# Editing a minibinder against janus-B

The target is sex-regulated protein janus-B from Ixodes.

Target sequence: MSAASFESIPTVKLDNGRFKYILIKVHDKNDDSRTKLIVRGSAGAAYHSDIFDSESAKIEAIQGLELECLGGGRIIHNPDRKEIKVFGYSQGYGQADHSKTVEILKNFYPNYDSITFSNEGY

Starting binder sequence: SVEARLRFILENGSLEEVERVLHELEAGAFDSELTPDQREGLIDLARRAIHIHRREQRRRAAAN

The predicted pose of the binder on its target:
């Protein structure tokens, strides 16, 4: 049951437009070899912590799972142009490793024309 | 600086101390001494600290 719940966690949830994002590591407390990176961005989030608190409430309700925020930033997502730009940082959580985020997004959106990152900006 | 003192409390304080600082930040108690970006970051840090404290409380309860 927990293995099926772990595998069913969506790898990417993004909105359209310009929004805050965080990179999250999902840990299985019963198996250190089972971890998963997930990307979460929300236009409705005033703070990076809004995203993390919402995700942890849903996912940590599943017995045996814990979340760790690996940092944040912002994303510009233009689905009409099939473009994503990842940049910036979270002052509270730090800067995510945007190259990992881009790798995940390229796998999730294999038909996009441009998925790039910059470690500049806020 | 005020930002550095608050950051220290949020990183090292008890749940009660962190919750008090968060409440004061949200009420605007430090707005004359913080930039908007500093305030935003401290609020994120406070919420992160509360999550960690509450996770530890749950772990202690489960260990009984």
């Amino acid at each position: 049951m927990s293995a099926a719940s772990f595998e069913s966690i969506p790898t990417v949830k993004l909105d359209n437009g310009r929004f805050k994002y965080i990179l999250i590591k999902v840990h299985d407390k019963n198996d250190d070899s089972r971890t998963k990176l997930i990307v979460r961005g929300s236009a409705g989030a005033a703070y990076h912590s809004d995203i993390f608190d919402s995700e942890s409430a849903k996912i940590e309700a599943i017995q045996g799972l814990e979340l760790e925020c690996l940092g944040g930033g912002r994303i510009i997502h233009n689905p009409d142009r099939k473009e994503i730009k990842v940049f910036g940082y979270s002052q509270g959580y730090g800067q995510a490793d945007h190259s990992k985020t881009v790798e995940i997004l390229k796998n999730f959106y294999p038909n996009y024309d441009s998925i790039t990152f910059s470690n500049e900006g806020y | 600086s005020v930002e550095a003192r608050l950051r220290f409390i949020l990183e090292n304080g008890s749940l009660e101390e962190v919750e008090r600082v968060l409440h004061e930040l949200e009420a605007g108690a430090f707005d004359s001494e913080l930039t908007p970006d500093q305030r935003e970051g401290l609020i994120d840090l406070a919420r992160r600290a509360i999550h960690i404290h509450r996770r530890e409380q749950r772990r202690r309860a489960a260990a009984n």

Every structure and outcome here is a computer prediction of the interface, not a laboratory measurement.

## E3F

Q: Binder E3 sits in helix 1, with no reliable contacts because the starting design has no dependable pose. Is the target predicted to be bound less tightly after E3F?

A: No, more tightly, and this becomes the working design. F3 only grazes target Q91, which hardly explains the gain.

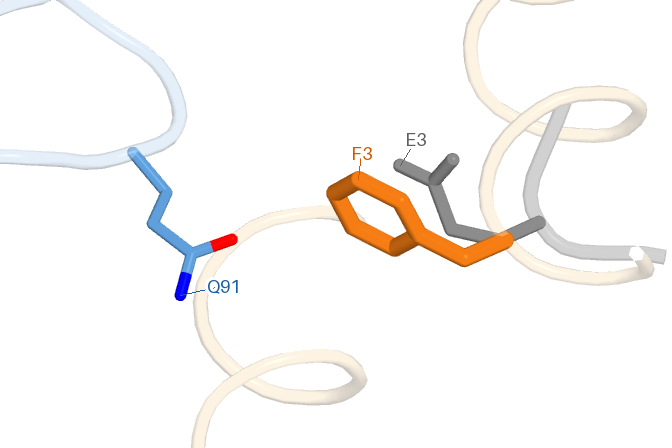
E3F beside target Q91, with the old side chain gray, the new one orange and target residues blue. Here and below, any dashes link polar atoms that lie close in one sampled model; only those that persist from model to model count as bonds in the text.

## R47K

Q: Binder R47, in helix 3, packs against and hydrogen-bonds to target S49 and forms a salt bridge with D50. What is the predicted effect of R47K?

A: Unfavourable: modelled binding suffers, and the edit is dropped. The pose becomes uncertain. Lysine keeps the charge, but probably cannot serve both partners as arginine's broad guanidinium group does.

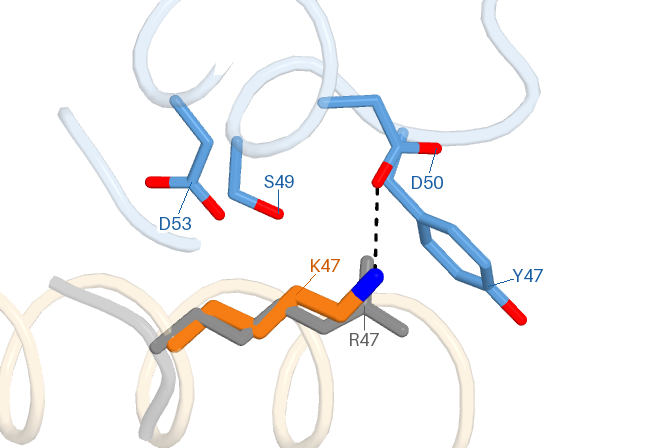
R47K with target Y47, S49, D50 and D53.

## H23A+R39H

Q: Binder H23, in helix 2, has no lasting target contact, while R39, in helix 3, brushes target Y47. Would H23A+R39H be a stronger or weaker candidate?

A: Much stronger, by prediction, and both edits are kept. Neither new residue holds a contact, so the reason is unclear and neither can take the credit.

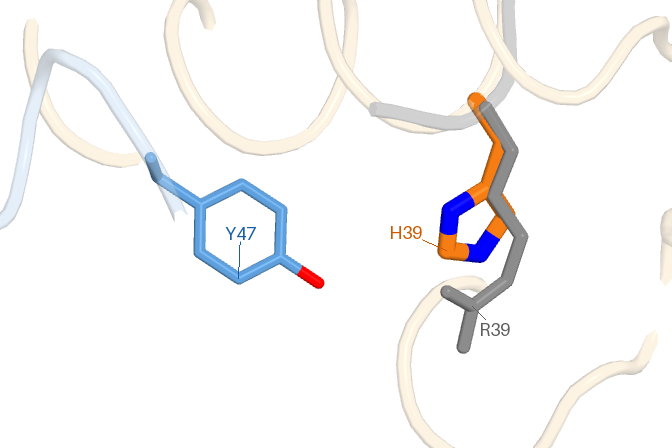
R39H near target Y47.

## R59L

Q: Binder R59, late in helix 3, forms a salt bridge with target E66. Is binding expected to loosen after R59L?

A: Yes, greatly, so R59 stays. The variant has no reliable pose. Leucine cannot pair with a carboxylate, suggesting that this salt bridge helps anchor the helix.

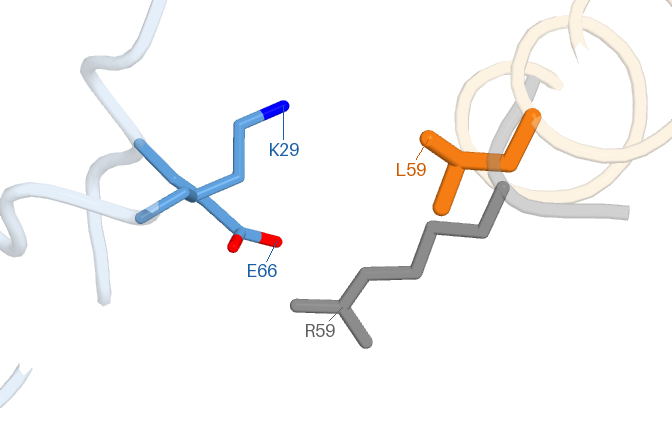
R59L with target K29 and E66.

## H51Y

Q: Binder H51, in helix 3, rests against target F52. How does H51Y affect modelled binding?

A: Favourably: predicted binding improves, and Y51 joins the working design. It still packs on target F52, now also on E60, and hydrogen-bonds to E60 and the L67 backbone. Tyrosine's extra reach likely lets it add polar contacts while keeping the aromatic one.

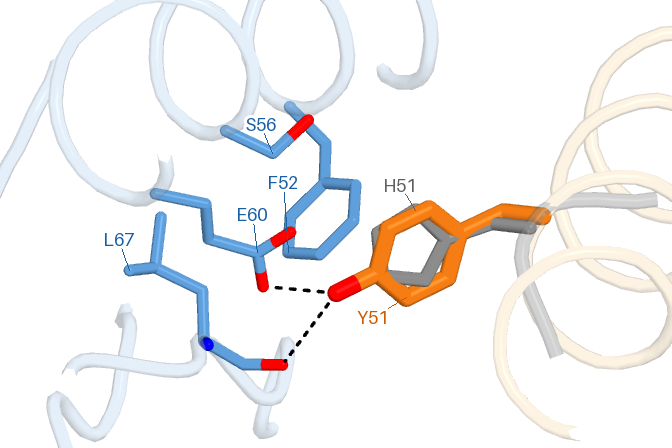
H51Y with target F52, S56, E60 and L67.

## E40L

Q: Binder E40, in helix 3, makes a salt bridge with target K20 and packs against Y47. Would E40L make a stronger or weaker candidate?

A: Far weaker, the prediction suggests, and it is discarded. L40 still packs on target Y47 but cannot pair with K20, so packing alone seems insufficient. The binder also loses D37's backbone hydrogen bond to target Q91 and R55's salt bridge to target E66.

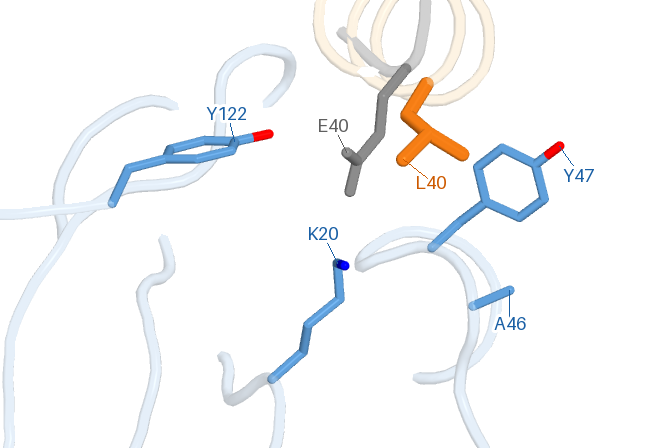
E40L with target K20, A46, Y47 and Y122.

## R55H

Q: Binder R55, in helix 3, packs on target E66, forms a salt bridge with it and hydrogen-bonds to the L67 backbone. Is the target predicted to be held less tightly after R55H?

A: Yes, much less tightly, and R55 stays. H55 packs on and hydrogen-bonds to target E66, and binder D44 gains packing on target S49, but the salt bridge and L67 bond vanish. Histidine is probably too short and too weakly charged.

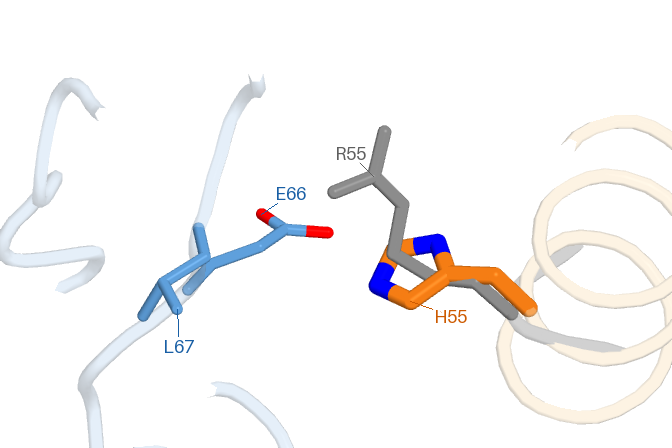
R55H with target E66 and L67.

## D37A+R55K+A61G

Q: In helix 3, binder D37 packs on target Y122 and bonds through its backbone to Q91. Binder R55 holds target E66 and L67, while binder A61 has no regular partner. What is the predicted effect of D37A+R55K+A61G?

A: Very unfavourable: computed binding suffers badly, and none is kept. A37 merely skims target Q91. K55 still packs on target E66, but shifts its salt bridge to E60 and misses L67. Glycine may also destabilise the helix, though these effects cannot be separated.

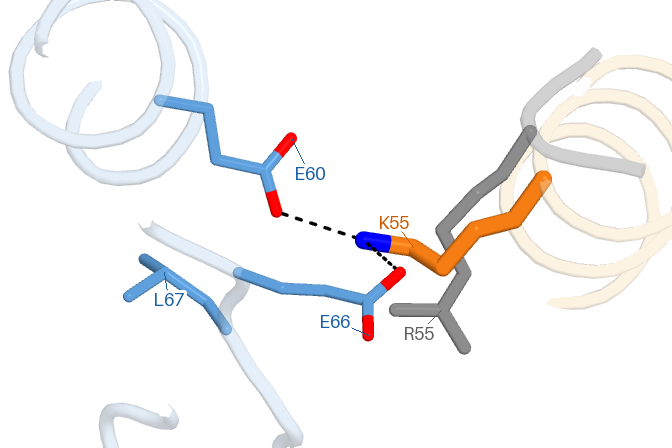
R55K with target E60, E66 and L67.

## R55E

Q: Binder R55 still engages target E66 and the L67 backbone. Would R55E be a stronger or weaker candidate?

A: Far weaker, as modelled, and it is set aside. No dependable pose emerges. Target E60 and E66 likely repel glutamate, and all three replacements are consistent with a preference for arginine's charge and reach.

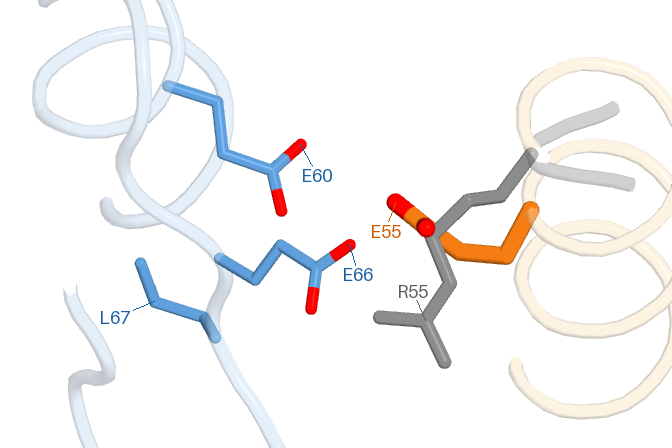
R55E with target E60, E66 and L67.

## V21I+E26Q+D37A

Q: Binder V21 and E26, in helix 2, have no stable target contacts, while binder D37 touches target Q91 and Y122. Is binding predicted to loosen after V21I+E26Q+D37A?

A: No, it is predicted to tighten, and all three carry forward. I21 and Q26 hold no contacts, and A37 keeps only the Y122 packing. Elsewhere, binder R47 gains a salt bridge to target D53, and binder R58 one to target E60. Shedding negative charge may suit this acidic surface, though no edit is isolated. D37A is evidently tolerable in this company.

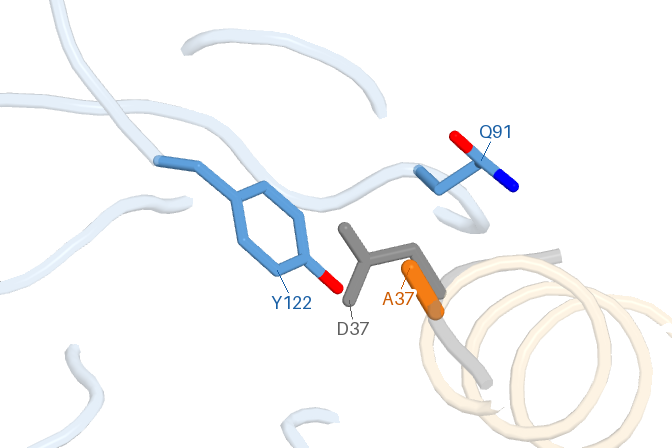
D37A with target Q91 and Y122.

## H39Y+D44E+R47L

Q: Binder H39 now grazes target Y47. Binder D44, in helix 3, packs on target H48 and Y93 and hydrogen-bonds to S49's side chain and backbone. Binder R47 engages target S49, D50 and D53. How does H39Y+D44E+R47L affect predicted binding?

A: Very unfavourably, and the working design stands. The pose becomes unreliable. Leucine cannot make R47's salt bridges, and glutamate may overshoot target S49, but no single edit can be blamed.

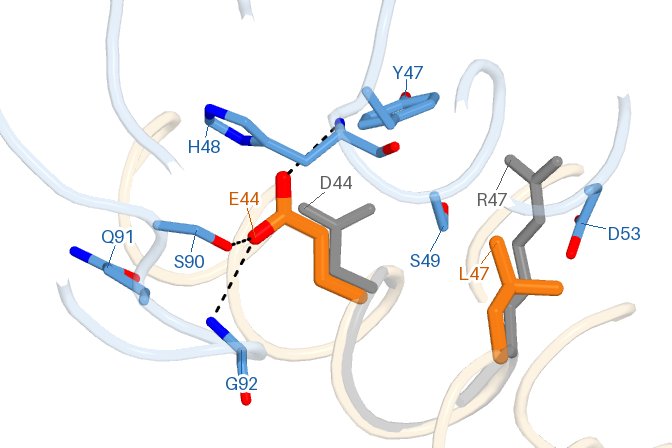
D44E+R47L with target residues including H48, S49 and D53.

## Q38E

Q: Binder Q38, in helix 3, makes only glancing contact with target Q91. Would Q38E be a stronger or weaker candidate?

A: Neither: it is predicted to be about equivalent and is not adopted. E38 meets target Q91 just as lightly, probably too lightly for its charge to matter.

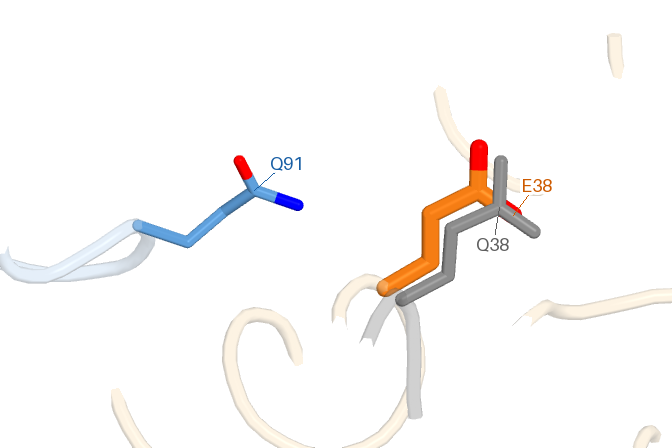
Q38E beside target Q91.

## E33S+Q38E

Q: Binder E33 lies in a loop without a persistent target contact, and binder Q38 skims target Q91. Is binding expected to loosen after E33S+Q38E?

A: No, predicted binding is about as tight, and neither edit is kept. S33 finds no partner and E38 again brushes target Q91, so both positions seem peripheral.

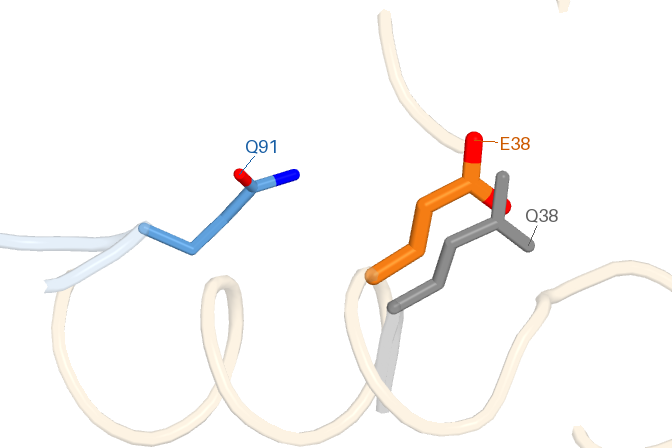
Q38E, from the E33S+Q38E variant, beside target Q91.

## D44L+L45Y

Q: Binder D44 contacts target H48, S49 and Y93, and its neighbour L45 lies against target G92. What is the predicted effect of D44L+L45Y?

A: Very unfavourable: modelled binding falls sharply, and both are dropped. The binder has no trustworthy placement. Leucine's side chain cannot hydrogen-bond to target S49, and tyrosine may crowd the G92 loop. Either or both could be responsible.

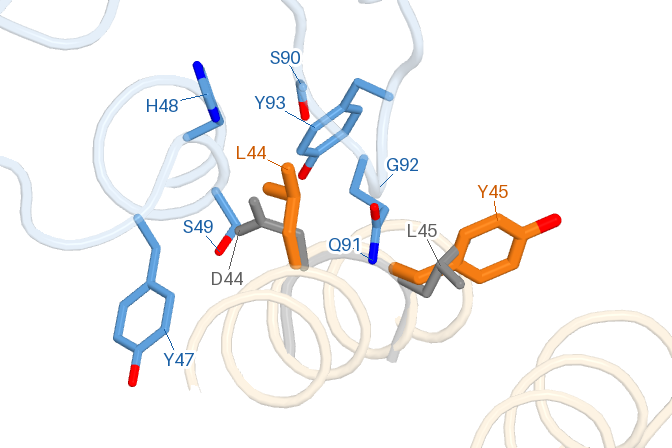
D44L+L45Y overlaid on the earlier design's pose, with target residues including H48, S49, G92 and Y93.

## E40K+I43F+R47W

Q: Binder E40 pairs with target K20, packs on Y47 and now hydrogen-bonds to Y122. Binder I43, in helix 3, also packs on target Y47, while binder R47 holds target S49, D50 and D53. Would E40K+I43F+R47W be a stronger or weaker candidate?

A: Much weaker, by prediction, and none carries forward. The pose is again uncertain. K40 would face a like charge in target K20, W47 cannot form salt bridges, and F43 may be too bulky. Their separate shares are unknown.

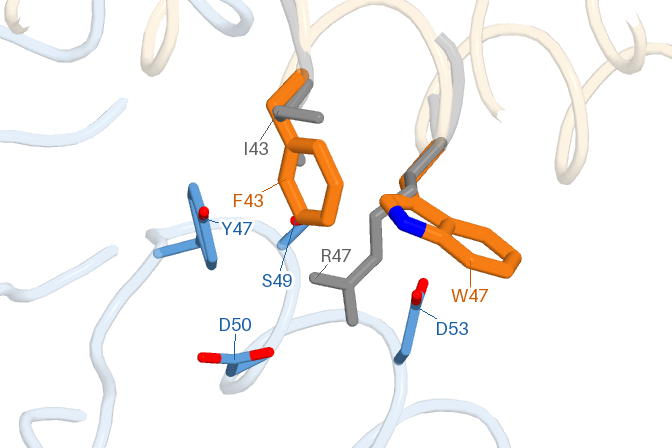
I43F+R47W overlaid on the earlier design's pose, with target Y47, S49, D50 and D53.

## R7T

Q: Binder R7, in helix 1, has no consistent target contact. Is the target predicted to be bound less tightly after R7T?

A: No, about equally tightly, and R7 stays. T7 also lacks a partner, which probably explains the indifference. Binder F3 gains packing on target Q91 without evident benefit.

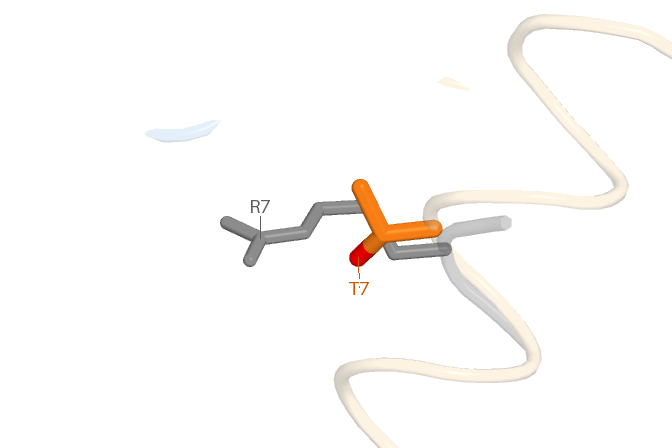
R7T, with no target residue near enough to draw.

## E11K

Q: Binder E11, also in helix 1, has no steady partner on the target. How does E11K affect predicted binding?

A: Unfavourably: computed binding suffers, so E11 stays. K11 holds no target contact either, leaving the loss unexplained by the interface.

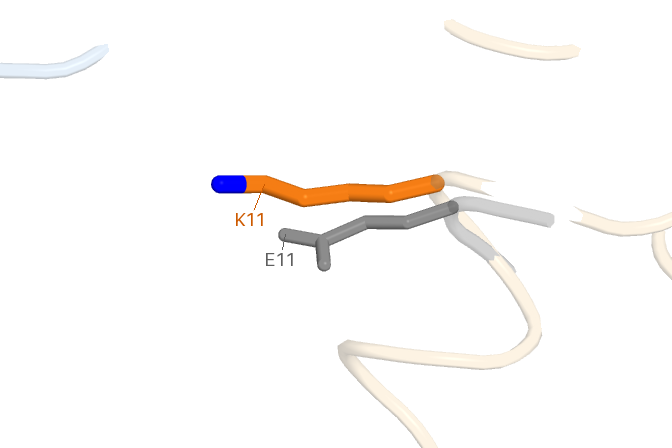
E11K, with no target residue near enough to draw.

## What janus-B wants from a binder

The best design is E3F+V21I+H23A+E26Q+D37A+R39H+H51Y. It has a confidently modelled interface and is predicted to bind far better than the start.

Final binder sequence: SVFARLRFILENGSLEEVERILAELQAGAFDSELTPAQHEGLIDLARRAIYIHRREQRRRAAAN

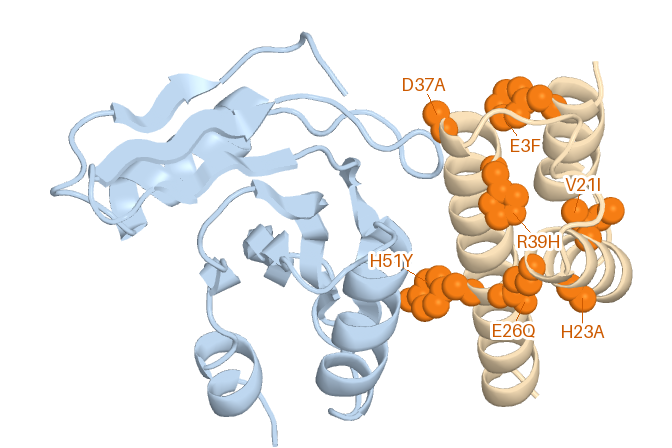
The final complex, with the target pale blue, the binder pale orange and side chains that differ from the start as orange spheres.

Binder helix 3 carries the interface, and the predictions favour arginines facing the target's acidic residues. Binder R47 pairs with target D50 and D53, R58 with E60, and R59 with E66. Binder R55 only packs on target E66 in the final model, but every earlier variant replacing it fares much worse.

They also favour two acids on the binder: E40 for target K20 and Y122, and D44 for target S49, although D44 is only ever edited alongside other positions. Tyrosine suits binder position 51, combining packing on target F52 with hydrogen bonds to E60 and the L67 backbone.

Supporting contacts come from binder A37 on target Y122, I43 on Y47, L45 on G92, and R48 on G92 and Y93. None of these positions is tested alone.

The predictions argue against replacing the charged anchors with hydrophobic or oppositely charged side chains, and even against lysine at binder position 47. Binder positions 7, 33 and 38 tolerate the edits tried, but positions without contacts can still matter, as E11K suggests.